# Mutational analysis of a minibinder against a cytochrome P460 domain-containing protein

The starting design is a helical minibinder of 72 residues, modelled with its first two helices against a bacterial cytochrome P460 domain-containing protein. None of the binders was made or assayed, and all structures and outcomes are computed.

Target sequence: MIRKASALVLGLGLIASVALADEERVSFPADYKTTFENYVSLDRVQNHDQIIRLFANDIAIKAAKEGRELPNGSVLVGEVYKAKKDPDGKVATSTLGRRMRDKLAAVAVMEKGEGWGDSFPDGLKNGDWDFAIFKPSGERLNKDLNTCRSCHAPMAKTQHLFSLEHLAQ

Starting design: QKELSKEEIEEMIEEMKDIIRDYLRENRKNRGSKKASKVKKKYKEGMKELQKRYGLSADLDNFEEFIKEVLQ

This is the structural model for those sequences.
Amino acid sequence: MIRKASALVLGLGLIASVALADEERVSFPADYKTTFENYVSLDRVQNHDQIIRLFANDIAIKAAKEGRELPNGSVLVGEVYKAKKDPDGKVATSTLGRRMRDKLAAVAVMEKGEGWGDSFPDGLKNGDWDFAIFKPSGERLNKDLNTCRSCHAPMAKTQHLFSLEHLAQ
Amino acid sequence: QKELSKEEIEEMIEEMKDIIRDYLRENRKNRGSKKASKVKKKYKEGMKELQKRYGLSADLDNFEEFIKEVLQ
């Protein structure tokens, strides 16, 4: 691009400031249902009306089982389901005390890429993990990912994951 | 007997796998103890409830063989 240097420099400076907004680095792993391991289903602690079914790619699974830090290229997928309600509007549970899944509401993805955390301020930094949320179809949702980042950020001891112990089993 | 869609069958199998993973985790914690039979009974009862929800009644007398068939 042959741009005038003065205008381009100012534009790039403003773009760098706005680039604290979400970059679309985390892709939808379209074949995750067949290529990732479904390693656990959890009743979400953060939302009593939701269940999350979790998948991870090979390198994440292997590292976790060996007690190692998950390497760059690790991808985790969370299928977020609504919980079924009984006629009284209460969350329906099985005889095992587990919430019963209703429809799939969203697909959350965490991916680790080298240096991806460098631009985040404290409180939003999750090492080199970043996040994305998709419709069940794989269409990206325009959602504030800083809610994901702030919730995961304090958990450095478990590599910013709520499910690390399940992943390692 | 209700006819299940492909999607319903796939979800049923995933629910069975969820129960099985929870069972294997809890059974591992109780390996060799007197509590192991209670753990197995609990999860067999949970599996029976799931089967009823989908209109099925597969034999669970050999729970380990059932687990092998679901996971293959």
């Amino acid at each position: 691009m042959i741009r005038k240097a003065s205008a381009l420099v100012l534009g790039l400076g403003l773009i760098a400031s706005v680039a604290l907004a979400d970059e679309e680095r985390v892709s939808f792993p379209a074949d995750y249902k067949t290529t990732f391991e479904n390693y656990v289903s959890l009743d979400r602690v953060q939302n009593h009306d939701q269940i999350i079914r979790l998948f991870a790619n090979d390198i994440a699974i292997k590292a976790a089982k060996e007690g190692r830090e998950l390497p760059n290229g690790s991808v985790l997928v969370g299928e977020v389901y609504k919980a079924k309600k009984d006629p009284d509007g209460k969350v329906a549970t099985s005889t095992l005390g587990r919430r019963m899944r209703d429809k799939l509401a969203a697909v959350a993805v965490m991916e680790k890429g080298e240096g991806w955390g460098d631009s985040f301020p404290d409180g939003l930094k999750n090492g080199d993990w970043d996040f994305a949320i998709f419709k069940p179809s794989g269409e990206r949702l325009n959602k504030d990912l800083n809610t994901c980042r702030s919730c995961h950020a304090p958990m450095a001891k478990t590599q910013h994951l709520f499910s690390l112990e399940h992943l390692a089993q | 007997q209700k006819e299940l869609s492909k999607e319903e069958i796939e979800e049923m199998i995933e629910e069975m796998k969820d129960i099985i993973r929870d069972y294997l985790r809890e059974n591992r914690k109780n390996r060799g103890s007197k509590k192991a039979s209670k753990v197995k009974k609990k999860y067999k009862e949970g599996m029976k409830e799931l089967q009823k929800r989908y209109g099925l009644s597969a034999d669970l007398d050999n729970f380990e063989e059932f687990i092998k068939e679901v996971l293959q």

Helix 1 lies across target strand residues N38, Y39 and R53 and reaches a loop bearing R98 and R101, meeting these three arginines with acidic side chains. Helix 2 rests on S94, T95, L96 and M100 of the same loop, with binder I19, K42 and Y43 gathered around the leucine. Both chains have an arginine at position 53.

Each design is made from, and compared with, the best one so far, called the template.

## 1. D18N

In helix 1, binder D18 forms a salt bridge with target R101. Replacing it with asparagine is computed to be unfavorable, and the starting design remains the template. The new amide only rests against target R98, and other contacts lapse, including the salt bridge from binder E11 to target R53. Since the side chain hardly changes in size, the lost charge is the likely cause.

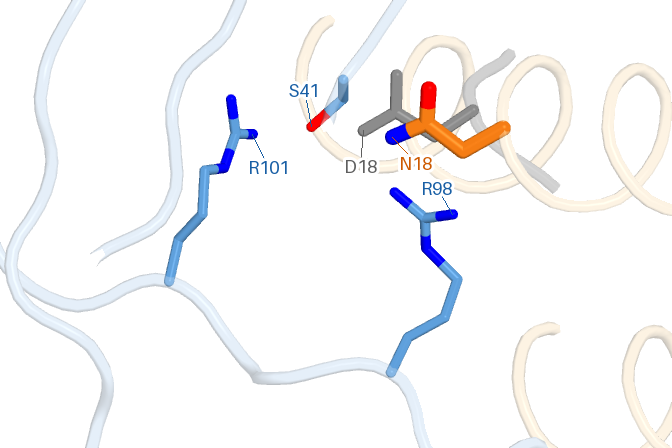
D18N near target S41, R98 and R101, with the old side chain in gray, the new one in orange and target residues in blue. Here and below, any dashes link polar atoms that lie close in one sampled model; some don't hold up in repeat predictions, and the text doesn't count them.

## 2. E11S/K52E/L56Q

Binder E11 in helix 1 pairs with target R53 and R101, whereas K52 in helix 2 and L56 in the following loop make no lasting contact. The design scores above the template and replaces it.

S11 hydrogen-bonds to target R101, and the other new residues stay off the interface. The neighboring binder acids change partners: E14 gains a salt bridge to target R101 and loses its hydrogen bond to target N38, E15 settles against R101, and D18 trades R101 for a hydrogen bond to target S41. This rearrangement may explain the gain, but no single mutation can be credited.

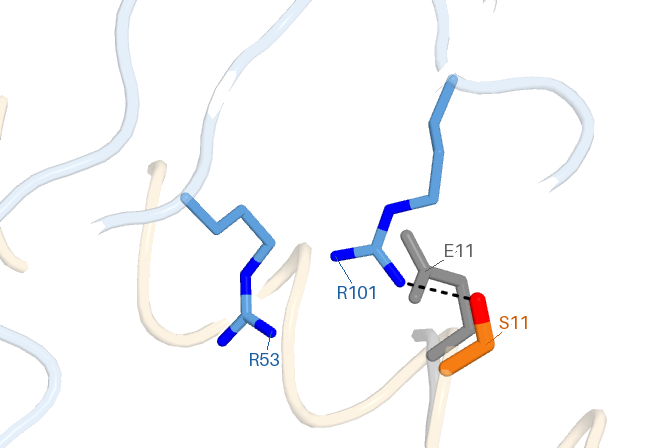
E11S beside target R53 and R101.

## 3. R21K/E45K/E69F

Binder R21 in helix 1 hydrogen-bonds to target N38 and lies against Y39 and V40. Binder E45 in helix 2 grazes target T95, and E69 in helix 3 has no regular partner. The combination is predicted to be tolerated, without benefit, and is not kept. K21 retains the bonds to N38 but not the packing, and binder D18 loses its bond to target S41. K45 still only grazes T95, and F69 finds no partner. Another long hydrogen-bond donor appears adequate at position 21.

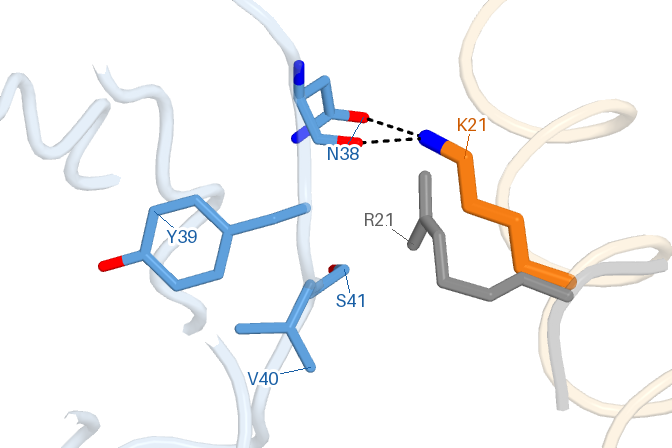
R21K with target N38, Y39, V40 and S41.

## 4. S11Q/E15D/K42G

Binder S11 and E15 both touch target R101, while K42 in helix 2 leans on target L96. This design underperforms the template in silico by a wide margin and is dropped.

The binder shifts. Q11 reaches the backbone of target R99 and R101, and D15 pairs with target R98, but binder E14 and D18 lose contacts with target R53. Neither G42 nor its neighbor Y43 holds on to L96. Glycine removes the lysine's nonpolar stem and tends to destabilize helices, so it is a plausible cause, though not an isolated one.

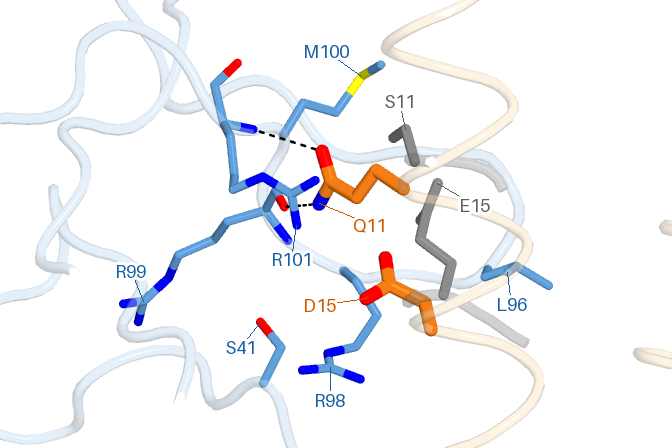
S11Q/E15D near target R98, R99, M100 and R101, with the old binder laid onto the new pose.

## 5. D22E/E49S/R53L

Binder D22 in helix 1 forms a salt bridge with target R98. In helix 2, E49 contacts target S94 and hydrogen-bonds to T95, and binder R53 lies against target M100. The mutations are predicted to be strongly damaging, so the template stands.

E22 and L53 have no stable contacts, and S49 only brushes T95. The binder moves, bringing its E8 to target K84 and its E15 to target S94 and L96. Serine and leucine may be too short for the old contacts, and glutamate does not preserve the R98 pairing here despite its charge. The individual effects cannot be separated.

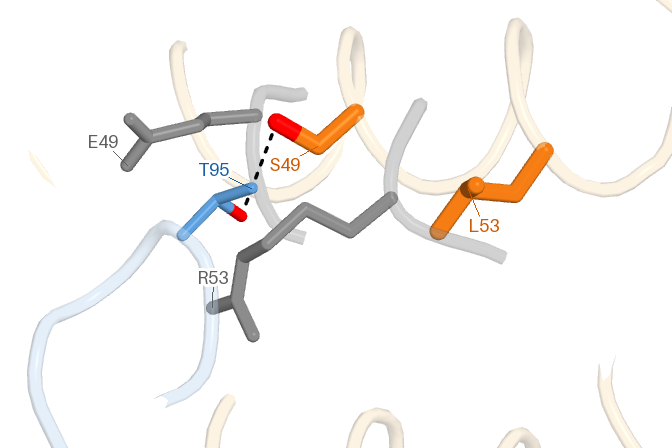
E49S/R53L and target T95, with the old binder superposed on the new pose.

## 6. E15R

Binder E15 sits against target R101. Arginine here scores far below the template and is discarded. No reliable binding arrangement emerges, probably because a bulky positive side chain is repelled by the arginine-rich surface it would face.

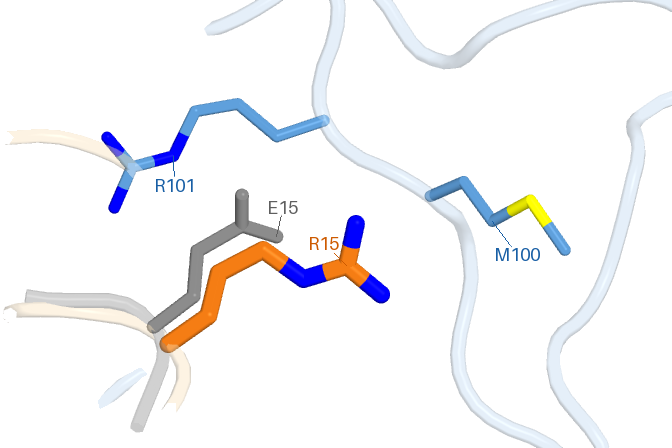
E15R near target M100 and R101, with the variant laid onto the earlier design's pose.

## 7. E45A

Binder E45 makes only marginal contact with target T95. Alanine is predicted to be advantageous, and this design becomes the template. A45 touches T95 just as lightly, so the contacts do not explain the gain. Alanine's preference for helices might steady helix 2.

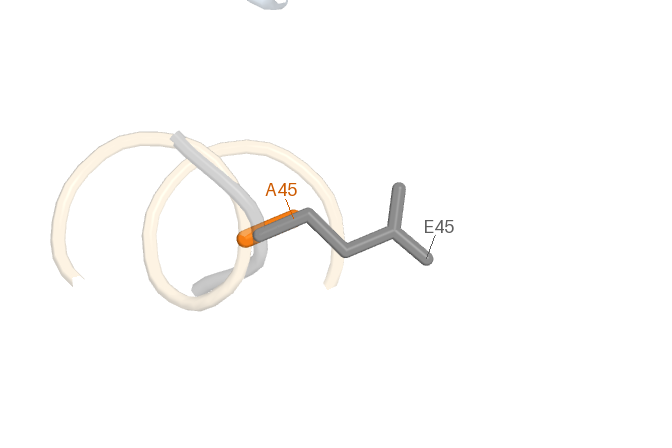
E45A, with no target residue close enough to draw.

## 8. I13K/E14S/E15Q

In helix 1, I13 has no persistent target partner, E14 forms salt bridges with target R53 and R101, and E15 rests on R101. The design outperforms the template in silico, and all three mutations are carried forward.

S14 hydrogen-bonds to R101, Q15 keeps the packing, and K13 remains outside the interface. Binder R25 also gains a hydrogen bond to target Q169. Neutral polar residues seem sufficient at positions 14 and 15, perhaps because binder D18 pairs with both arginines in this design. Which mutation brings the benefit is unresolved.

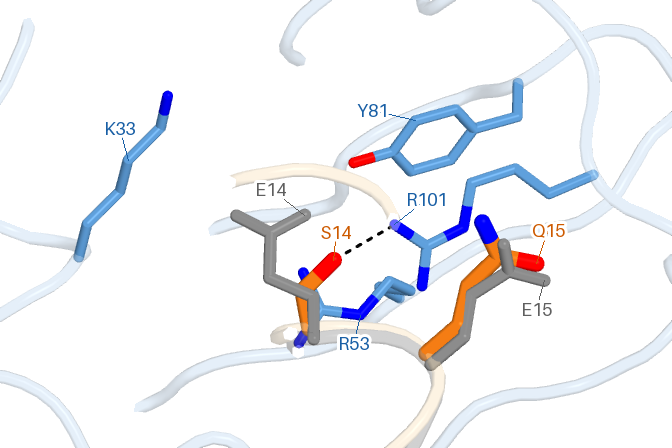
E14S/E15Q among target K33, R53, Y81 and R101.

## 9. I9K

Binder I9 in helix 1 makes no sustained contact with the target. Lysine scores about level with the template and is not adopted. K9 also lacks a partner, which probably accounts for the indifference.

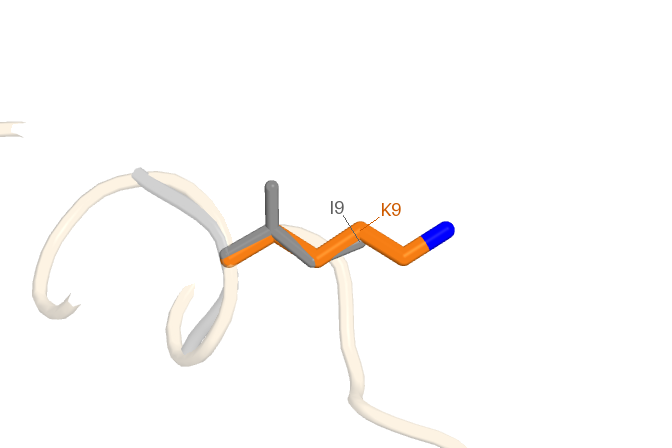
I9K, with no target residue within drawing range.

## 10. D22F/K42V/Y43L

Binder D22 pairs with target R98, and binder K42 and Y43 press against target L96. Changing all three is computed to be highly unfavorable, and the template is retained. The binder can no longer be placed with confidence. Phenylalanine cannot form the salt bridge, and valine and leucine, although hydrophobic, may lack the reach to cover L96. Either loss could be responsible.

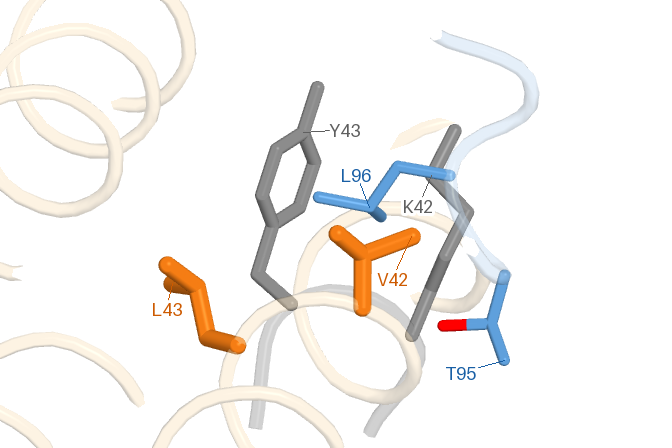
K42V/Y43L near target T95 and L96, with the variant placed in the earlier design's pose.

## 11. D18N

In the current template, binder D18 forms salt bridges with both target R53 and R101. Asparagine is predicted to be severely damaging and is rejected, with no dependable pose found. The penalty is larger than in design 1, plausibly because binder positions 11, 14 and 15 are now neutral and cannot make up for the missing charge.

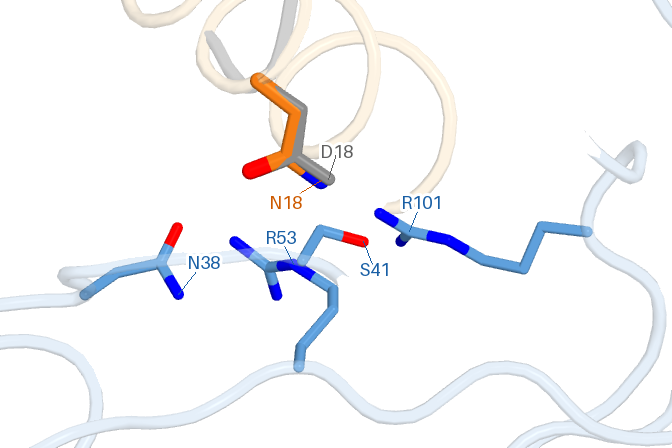
D18N with target N38, S41, R53 and R101, the variant superposed on the earlier design's pose.

## 12. K6E

Binder K6, early in helix 1, has no regular target contact. Reversing its charge is computed to be neutral, leaving the template unchanged. E6 is likewise unpaired, suggesting that extra negative charge does little away from the target's arginines.

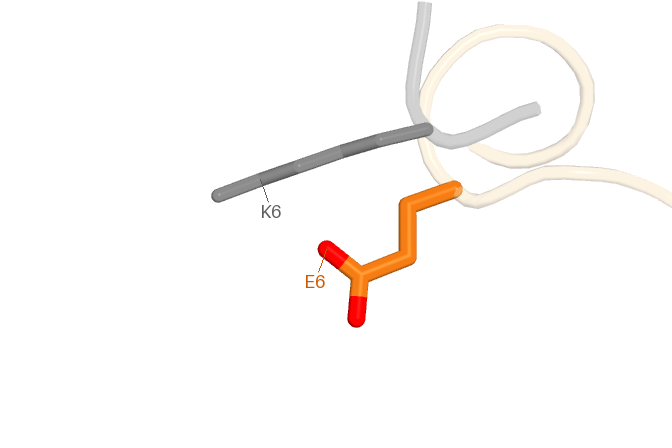
K6E, with no target residue near enough to show.

## 13. K41E

Binder K41 in helix 2 adjoins K42 but does not itself engage the target. Glutamate performs much like the template in silico and is not carried forward. E41 gains no contact, consistent with a position outside the binding face.

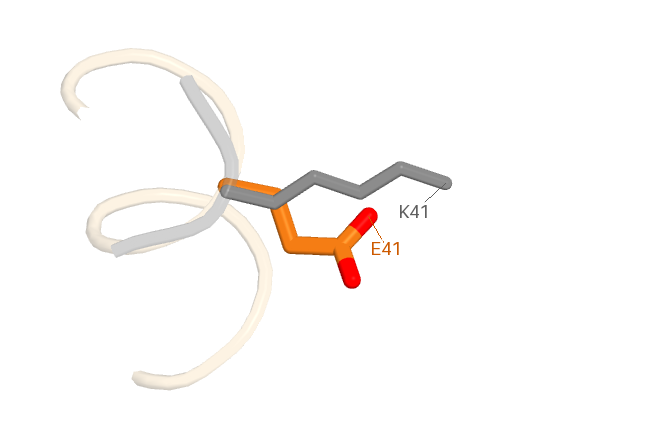
K41E, with the target too distant for any residue to be drawn.

## 14. R21Q

Binder R21 hydrogen-bonds to target N38 and lies along Y39 and V40. Glutamine is predicted to be tolerated but no better, so the template keeps arginine. Q21 bonds to the backbone and side chain of N38 without the packing, while binder D18 picks up contact with target S41. As design 3 also suggests, hydrogen bonding seems to be enough here, and the positive charge appears dispensable.

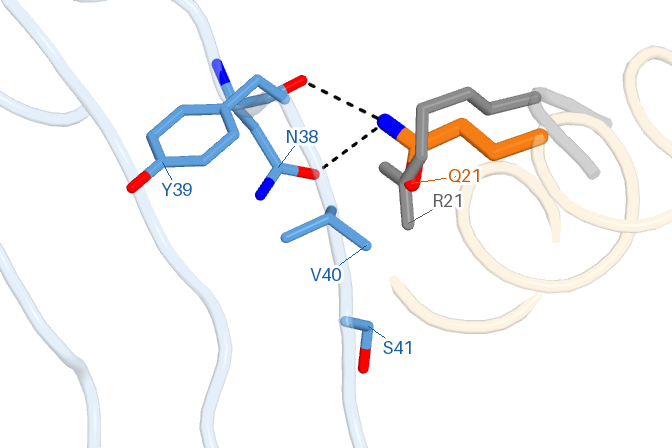
R21Q alongside target N38, Y39, V40 and S41.

## 15. S14E/S37E/Q51L

Binder S14 hydrogen-bonds to target R101, while S37 and Q51 in helix 2 have no lasting partners. The design scores on a par with the template, which stays in place.

E37 and L51 remain off the interface. E14 forms salt bridges with target K33, R53 and R101, but it also approaches the negative target E79, and binder D18 loses its pairing with R101. Repulsion and competition for the same arginine may cancel what the new salt bridges offer.

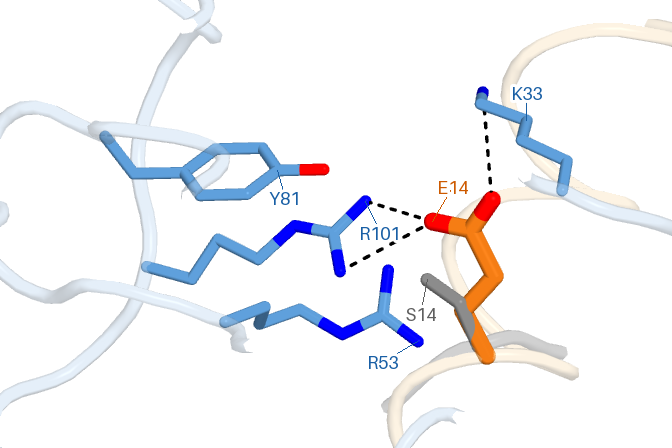
S14E with target K33, R53, Y81 and R101.

## 16. R25L/K42A/R53L

Binder R25 in helix 1 hydrogen-bonds to target Q169 and the backbone of target Y39. Binder K42 and R53 cover target L96 and M100, respectively. The design scores far below the template and is set aside, yielding no credible pose. Leucine cannot supply the hydrogen bonds of R25, and the shorter residues in helix 2 probably give up packing, but the share of each is unknown.

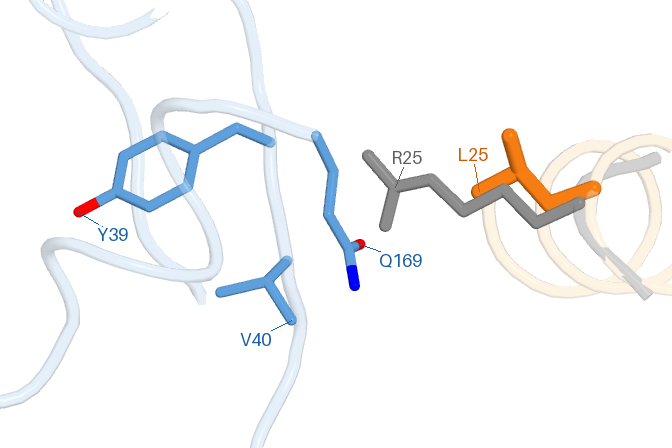
R25L near target Y39, V40 and Q169, with the variant overlaid on the earlier design's pose.

## 17. S14K/D18A/R21Q

Along helix 1, S14 bonds to target R101, D18 pairs with target R53 and R101, and R21 meets target N38, Y39 and V40. Together the mutations are computed to be strongly unfavorable and are not kept. The binder's placement becomes uncertain. Since R21Q alone is tolerated, the likelier causes are removing the D18 carboxylate and placing a lysine beside the target's arginines.

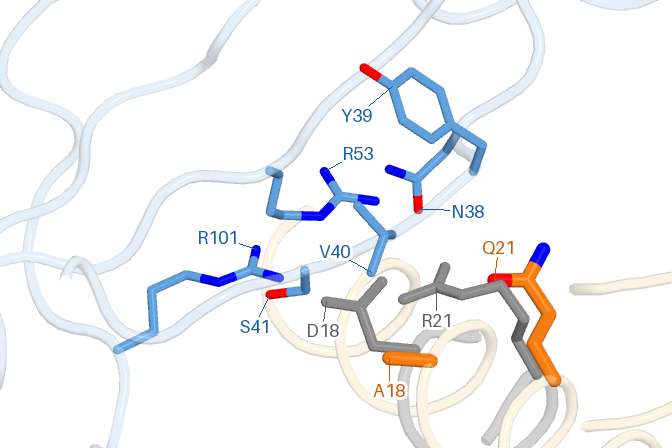
D18A/R21Q near target N38, S41, R53 and R101, with the variant laid onto the earlier design's pose.

## Final design and the target's preferences

The best design overall is design 8, which carries E11S/I13K/E14S/E15Q/E45A/K52E/L56Q. It scores far above the starting design, and its interface is predicted with confidence.

Final sequence: QKELSKEEIESMKSQMKDIIRDYLRENRKNRGSKKASKVKKKYKAGMKELQERYGQSADLDNFEEFIKEVLQ

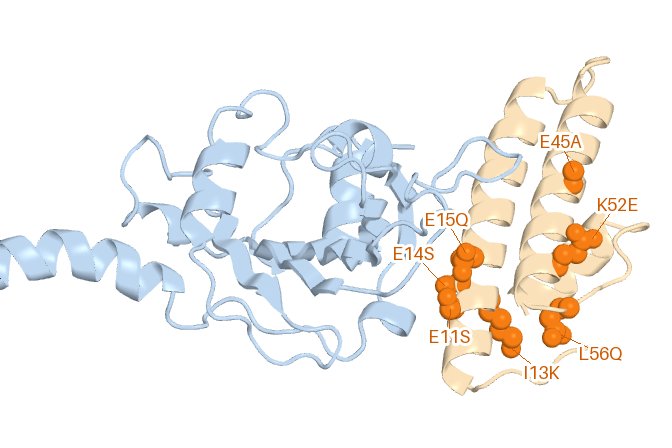
The final complex, with the target in pale blue, the binder in pale orange and side chains that differ from the start as orange spheres.

In helix 1, the predictions favor a well-placed acid over a crowd of them. Binder D18, paired with target R53 and R101, has the clearest support, because neutralizing it alone is unfavorable in two backgrounds. Around it, the preferred design has neutral polar residues, with serine at 11 and 14 and glutamine at 15. Further along, binder D22 pairs with target R98, position 21 accepts arginine, lysine or glutamine as a hydrogen-bond donor to target N38, and binder R25 reaches target Y39 and Q169.

Against the target loop, the predictions favor keeping binder I19, K42 and Y43 around L96, binder E49 on S94 and T95, and binder R53 on M100. This evidence is less direct, since I19 is never varied and the others, like D22 and R25, change only in combinations. Alanine is preferred to glutamate at binder position 45, whereas positions 6, 9 and 41 tolerate changes of charge.

The changes to avoid, as modelled, are removing the charge of binder D18, placing a positive residue at 15 and probably 14, and shortening the helix 2 side chains that lie firmly against the target loop.